The starting design is a 93-residue helical minibinder aimed at a BON domain-containing protein from a Dehalococcoidia bacterium.

Target: MTAQEALLPMAETDVDLWEDVHEALLLAEPTSVSDIKIAVEDGVVVLEGVVRTEVAKQLAPAIVGAVPGVKRVISRLVSDTELQIRVAAAITADPRFRRCGPIRVESFLGNVRLQGRVPSAEHKVLAEQIARQVPGVKAVINELTVGP

Starting binder: SGFEKFKSKLPRSKEEKLELQELIKANEDIEIKSYEDVYDFYSMVLAVAYFVAKAKGEFKELLKLIGNKEEFWRKALELFNEATGFDFSLKKR

Predicted starting complex, target first:
């Protein structure tokens, strides 16, 4: 790869397609309010980011695929619903949390909030570390309290 | 604009969401489980139907149906299915 190629993120025809895909995603509120990154190369569109719901995750590729010139859609989207389930599962699967009480997990566009009571400051730090490692989590708001 | 008139058909109240949730048949590919799912589903159907209708020159035909909720969404789903390959349908009355 030459230095000039590294400075040119997309071909002109891919830029036009990117703009059409972006406009299409702006038509629907669920995709327009989401933080969706769009990459286009030779008519192949890759979607990455977080959407609110499973419906939005499953149907966003349909919006993109309806755009003339799109040859294939690769979706790497995750939903807040999926993130809440995966973070909760990751924490409860860790043996260090086997005897801990419930931890409430909420996600808004990849911003994960942890709430509940844990027995130690080490558990509080560990829960956040586990949550941050789940793919799609952008940030963790750790509201866990330490106590009996 | 015509799309803004279409957006007015999206359910906003709990009652509207329940009505539209009861109107759509279950689909094995996508389950509509919550009021948020109902809004998202119809919002995305509308976006695709609008895009397809404009591309096919059928926008005015779709707009003429706007006063009839069931026929409007039946046509919108028809356009959505054509573009996406899904087979959603409305319950019969």
């Amino acid at each position: 790869m030459t230095a000039q190629e590294a400075l040119l993120p997309m071909a002109e025809t891919d830029v036009d397609l990117w703009e059409d895909v972006h406009e299409a995603l702006l038509l629907a509120e669920p995709t327009s309010v989401s933080d969706i990154k769009i990459a286009v190369e030779d008519g192949v569109v890759v979607l990455e980011g977080v959407v609110r719901t499973e419906v939005a995750k499953q149907l966003a590729p349909a919006i993109v695929g309806a755009v003339p010139g799109v040859k294939r859609v690769i979706s790497r989207l995750v939903s807040d619903t999926e993130l809440q389930i995966r973070v909760a599962a990751a924490i409860t699967a860790d043996p260090r949390f086997r005897r801990c009480g419930p931890i409430r997990v909420e996600s808004f566009l990849g911003n994960v909030r942890l709430q509940g009571r844990v027995p130690s400051a080490e558990h509080k730090v560990l829960a956040e570390q586990i949550a941050r490692q789940v793919p799609g989590v952008k940030a963790v708001i750790n509201e866990l309290t330490v106590g009996p | 604009s015509g799309f803004e008139k279409f957006k007015s058909k999206l359910p906003r109240s709990k009652e509207e969401k329940l009505e539209l949730q009861e109107l759509i048949k279950a689909n094995e590919d996508i389950e509509i489980k919550s009021y948020e799912d109902v809004y998202d589903f119809y919002s995305m159907v509308l976006a695709v139907a609008y895009f397809v209708a404009k591309a096919k020159g059928e926008f005015k035909e779709l707009l003429k149906l706007i006063g009839n909720k069931e026929e409007f969404w039946r046509k919108a789903l028809e356009l959505f299915n054509e573009a996406t390959g899904f087979d959603f349908s409305l319950k019969k009355r």

The binder lays its third helix across the target. At one end, its Glu36, Tyr39 and Asp40 make polar contacts with the target's Arg52, Glu29 and Thr53. Further along, binder Met44 rests on a hydrophobic patch around target Leu59 and Ile63, while binder Ala47 meets target Leu27 and Ala28. All structures and binding changes here are computed, not measured.

The starting design is our first reference, and any variant that beats the reference takes its place.

## I66L/F86Y

Binder Ile66, in the fourth helix, has no lasting target contact, while Phe86, in a loop, leans on target Leu59. Against the reference, the I66L/F86Y variant loses on predicted affinity. Its placement on the target is uncertain, and either replacement could be responsible.

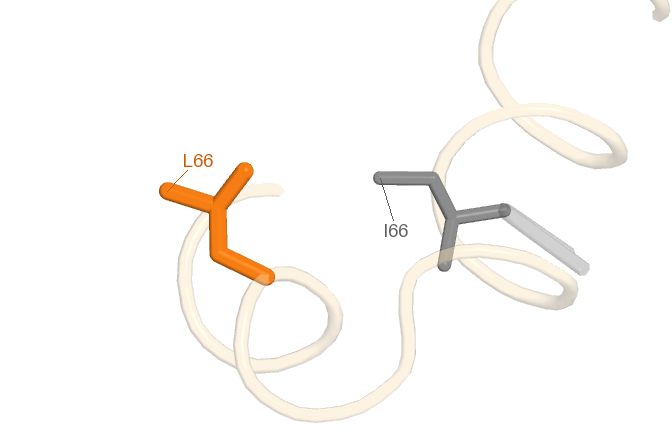
I66L overlaid on the reference pose, with the old side chain gray, the new one orange, and no target residue (blue in close-ups) near enough to draw. In every panel, a dashed line is a polar contact in that particular model; a bond that most other predictions lack is treated as absent in the text.

## K25E/V48H

Binder Lys25 is a loop residue without steady target contact, and Val48, on the third helix, touches target Ile63. Introduced into this binder, K25E/V48H is a large improvement for predicted binding and becomes the reference.

Glu25 still makes no steady contact, and His48 keeps Ile63. Elsewhere, binder Phe86 reaches target Ala62, Phe88 reaches Leu59, and Glu36 nestles against Arg52. Binder Asp40 and Tyr50 lose touch with target Val55 and Leu27, and Ser43 loses its hydrogen bond to the Glu29 backbone. The binder may be settling into a better seat, though the credit can't be divided between the replacements.

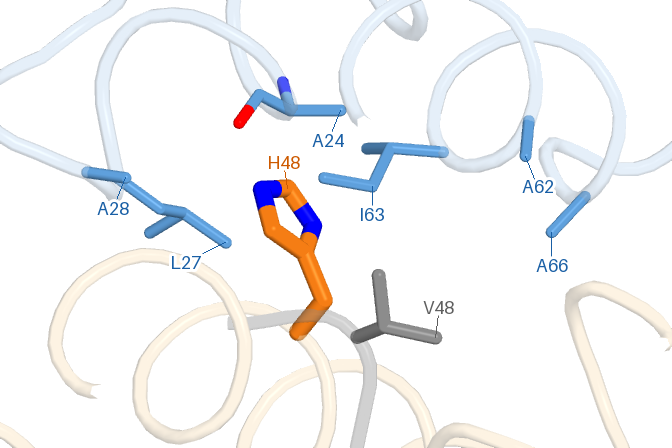
V48H among target Ala24, Leu27, Ala28, Ala62, Ile63 and Ala66.

## F3I/D37K

Binder Phe3, in the first helix, touches target Leu27, and Asp37, in the third, touches Val55. With F3I/D37K, predicted binding is sharply down from the reference, and no reliable arrangement emerges. Losing the ring could matter, as could placing a positive charge in the region of target Arg52.

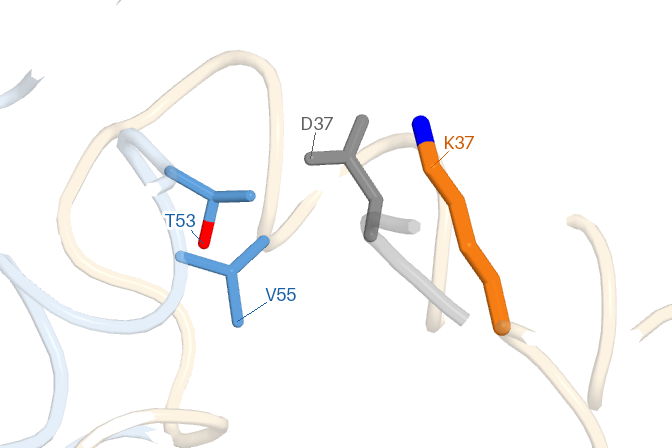
D37K overlaid on the reference pose, beside target Thr53 and Val55.

## F86Y

Binder Phe86 now contacts both Leu59 and Ala62 on the target. Per the model, F86Y alone probably impairs recognition of the target severely. The complex is too uncertain to read contacts from, but tyrosine's added hydroxyl may be awkward to accommodate beside these nonpolar residues.

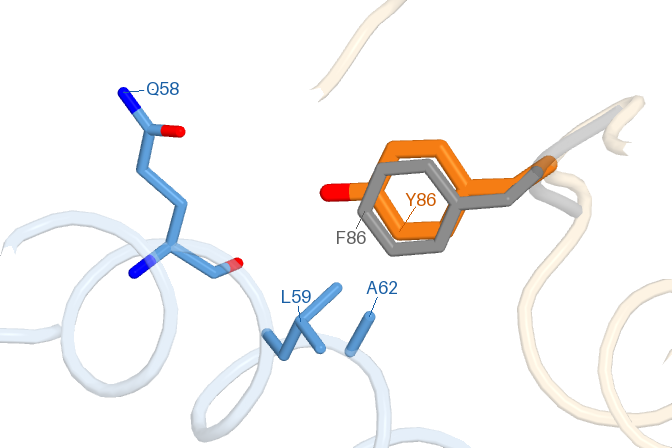
F86Y overlaid on the reference pose, near target Gln58, Leu59 and Ala62.

## M44Y

Binder Met44 sits mid-interface, surrounded by target Pro30, Ala56, Leu59, Ala60 and Ile63. With M44Y, the design likely ranks far below the reference as a binder, and the model cannot dock it convincingly. A flexible methionine can bend to fit this hollow, where a broad, rigid ring probably cannot.

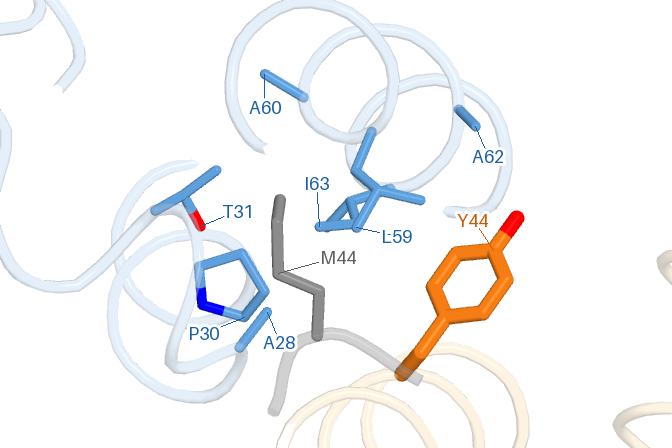
M44Y amid target residues including Pro30, Leu59, Ala60 and Ile63.

## Y39N/S43M

On the binder's third helix, Tyr39 lies against target Glu29 and hydrogen-bonds to it, while Ser43 touches Pro30. According to the prediction, the Y39N/S43M variant binds far worse than the reference. Its position is unresolved. Asparagine may be too short to reach Glu29, methionine may crowd Pro30, or both.

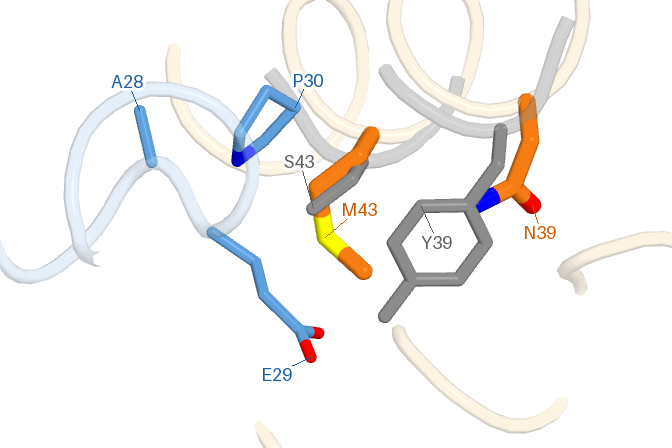
Y39N/S43M next to target Ala28, Glu29 and Pro30.

## F51L

Binder Phe51, toward the far end of the third helix, touches target Leu27 in the current reference. The F51L variant wins on predicted affinity and becomes the reference, carrying K25E/V48H along.

Leu51 keeps Leu27 and adds target Ala24. Binder Asp40, Phe41 and Tyr50 also regain contact with target Val55, Leu59 and Leu27, respectively. A smaller side chain that is still hydrophobic seems to let the helix lie more snugly along its length.

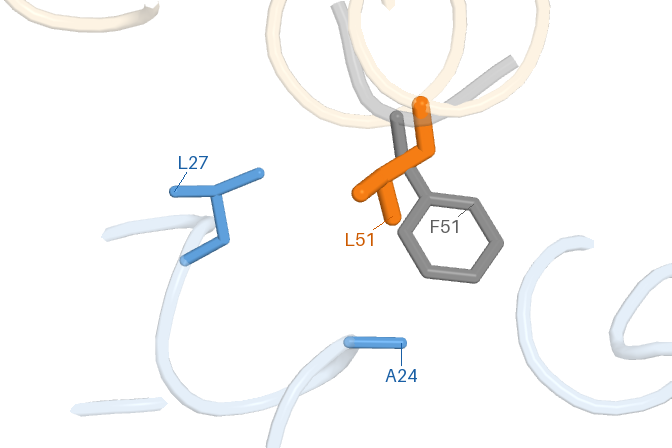
F51L beside target Ala24 and Leu27.

## F86Y with Leu51 in place

In the new reference, binder Phe86 still touches target Leu59 and Ala62. Introduced here, F86Y is a setback for predicted binding.

Tyr86 holds Leu59 but lets go of Ala62, and binder Ile30 loses target Val55. Binder His48 gains a hydrogen bond to the Ala62 backbone, which apparently does not compensate. The hydroxyl may be disturbing the local fit.

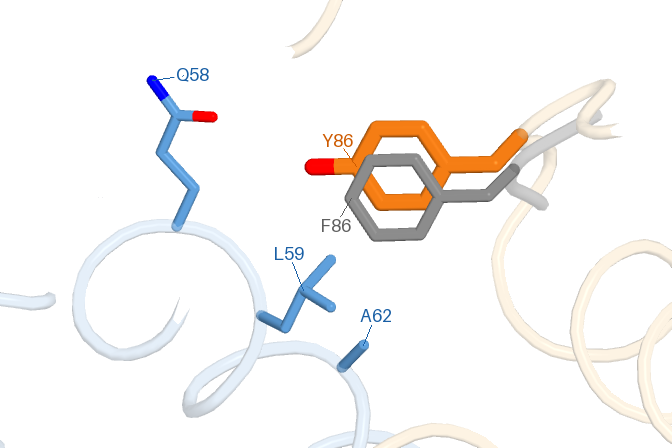
F86Y near target Gln58, Leu59 and Ala62.

## I32L

Binder Ile32, in the loop before the third helix, only grazes target Val55. With I32L, predicted binding drops far below the reference.

Leu32 grazes Val55 too, but nearby binder Ile30 loses its contact with that residue. Moving the side chain's branch point might reshape the loop, although such a small contact change hardly explains so large a drop.

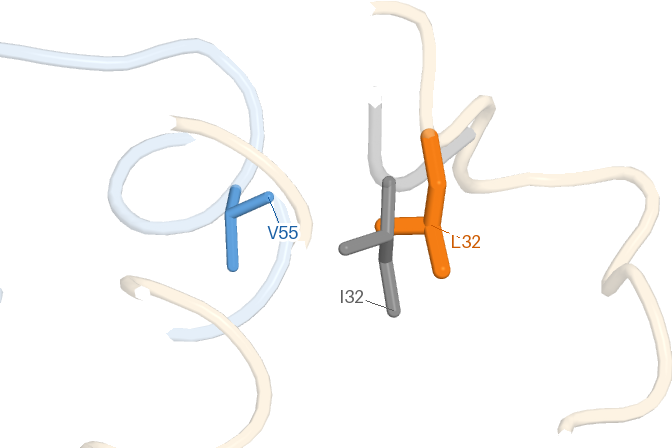
I32L beside target Val55.

## V38A/F86Y

Binder Val38, on the third helix, makes no steady target contact, and Phe86 touches target Leu59 and Ala62. Per the model, V38A/F86Y probably impairs recognition badly.

Ala38 stays out of contact and Tyr86 keeps both partners, but binder Glu36 loses its salt bridge to target Arg52 and its contact with Thr53. Val38 may help support that end of the helix. F86Y is unfavorable even alone, however, so V38A can't take all the blame.

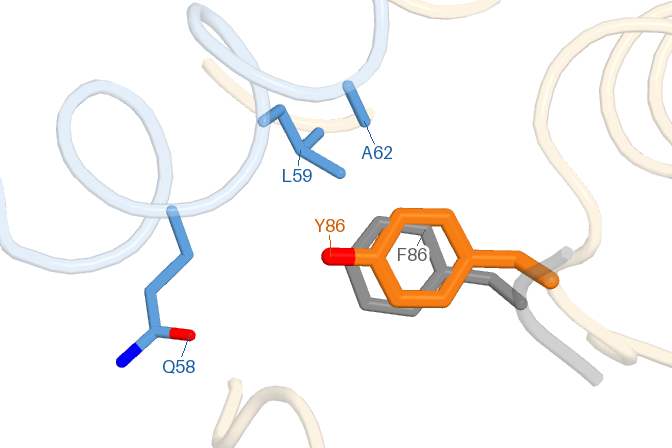
F86Y, from the V38A/F86Y variant, near target Gln58, Leu59 and Ala62.

## D37F

Binder Asp37 rests against target Val55. With D37F, the binder likely ranks far below the reference, and where it sits is unclear. A ring beside a valine sounds reasonable, but both phenylalanine and the earlier lysine add size and remove a negative charge, so this spot may prefer something short and acidic.

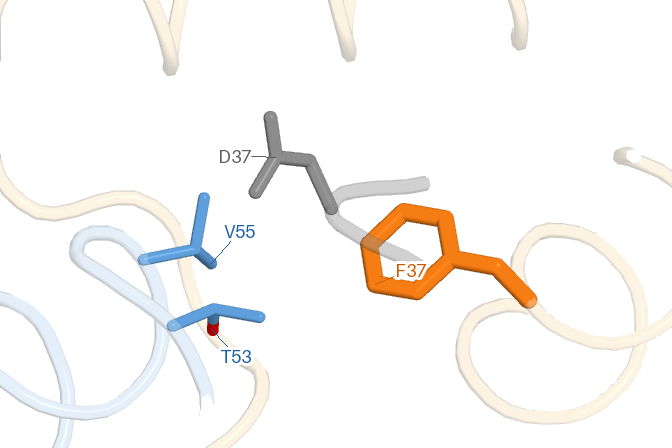
D37F overlaid on the reference pose, beside target Thr53 and Val55.

## A47F

Binder Ala47 faces target Leu27 and Ala28. According to the prediction, the A47F variant binds much worse than the reference, with no dependable binding geometry. The two proteins probably approach so closely here that a methyl group fits and a ring pushes them apart.

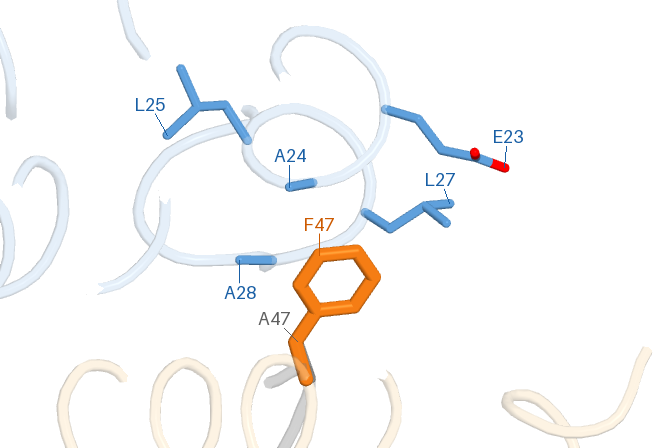
A47F among target Glu23, Ala24, Leu25, Leu27 and Ala28.

## S13T/E28F

Binder Ser13 and Glu28 are loop residues with no consistent target contact. Against the reference, the S13T/E28F variant loses heavily on predicted affinity, and the model is unsure how it docks. Interface contacts don't explain this, though an effect on the binder's own fold is possible.

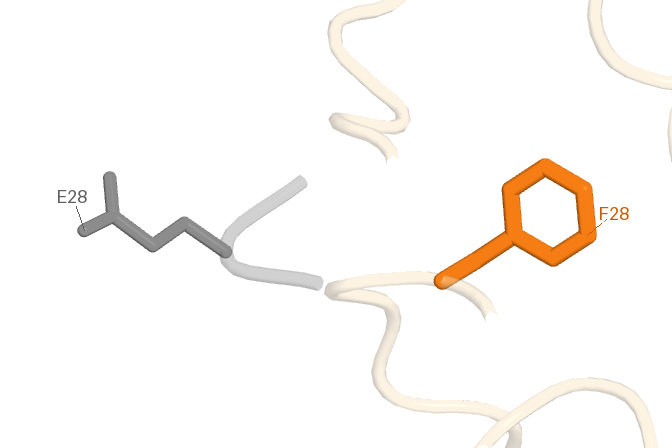
E28F overlaid on the reference pose, with no target residue near enough to draw.

## F88L

Binder Phe88, in the loop after the fifth helix, touches target Leu59. F88L is a major setback for predicted binding and leaves the complex poorly defined. The same replacement helped at position 51, but here the full ring may be needed to reach Leu59 or to brace neighboring binder residues.

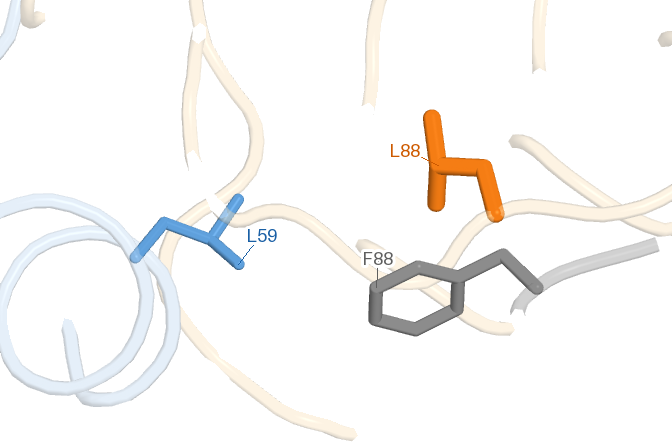
F88L overlaid on the reference pose, beside target Leu59.

## F86M

Binder Phe86 bridges target Leu59 and Ala62. With F86M, predicted binding is steeply down from the reference, and no trustworthy placement appears. Methionine is hydrophobic but lacks the flat ring. Taken with the tyrosine variants, this suggests the site wants both phenylalanine's shape and its nonpolar tip.

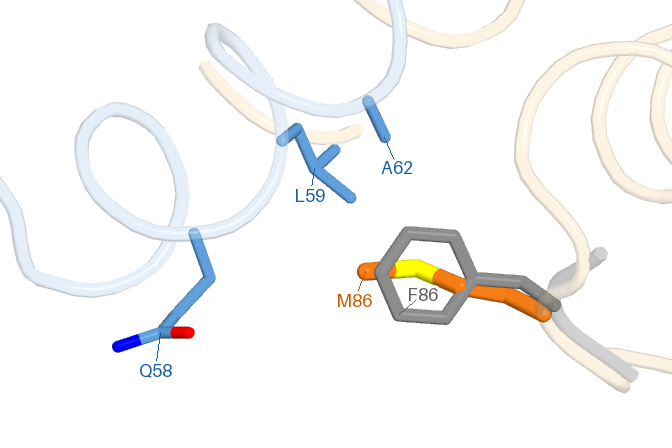
F86M overlaid on the reference pose, near target Gln58, Leu59 and Ala62.

## Y39L

Binder Tyr39 meets target Glu29 through side-chain packing and a hydrogen bond. Per the model, Y39L probably weakens recognition of the target greatly.

Leu39 makes no steady target contact. It cannot donate a side-chain hydrogen bond and, like the earlier asparagine, is shorter than tyrosine. Reaching Glu29 with a donor is probably what this position requires.

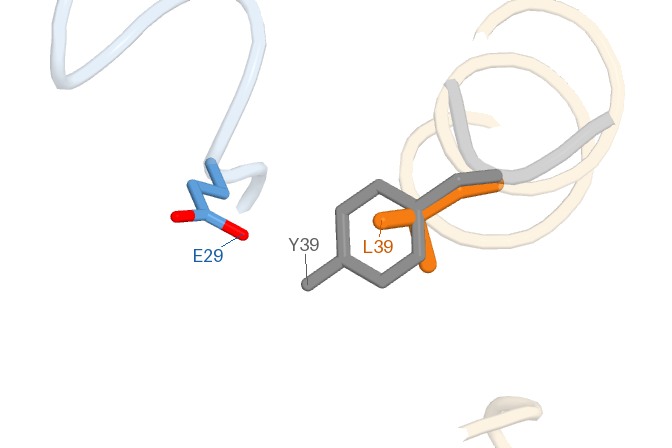
Y39L beside target Glu29.

## What this target wants

The best design carries K25E/V48H/F51L. It is predicted to bind far better than the start, with a confidently modelled interface.

Final binder: SGFEKFKSKLPRSKEEKLELQELIEANEDIEIKSYEDVYDFYSMVLAHAYLVAKAKGEFKELLKLIGNKEEFWRKALELFNEATGFDFSLKKR

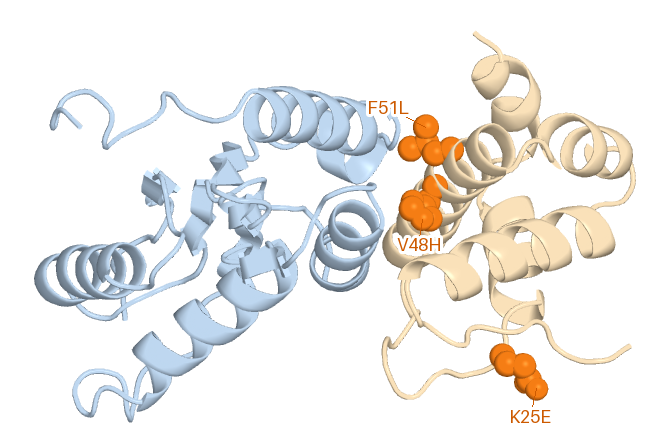
The final complex, with the target pale blue, the binder pale orange and the side chains that differ from the start as orange spheres.

The predictions favor a binder whose third helix fits closely against the target's hydrophobic face. That means flexible methionine at binder position 44 for the hollow around target Leu59 and Ile63, small alanine at 47 against Leu27 and Ala28, and leucine at 51 against Ala24 and Leu27. Binder Phe86 and Phe88 help cover target Leu59, and both do best as phenylalanine among the residues tried. His48, against target Ile63, is favored together with Glu25, though their separate effects are unknown.

At the polar end, the predictions favor keeping binder Tyr39 for its hydrogen bond to target Glu29, and the short, acidic Asp37 beside target Val55. The best design also retains the salt bridge from binder Glu36 to target Arg52 and the hydrogen bond from Asp40 to Thr53, though neither binder residue was replaced.

The predictions argue against aromatic bulk at binder positions 37, 44 and 47, against shortening Tyr39, and against assuming that similar residues are interchangeable. Even I32L, at the very edge of the interface, carries a large predicted cost.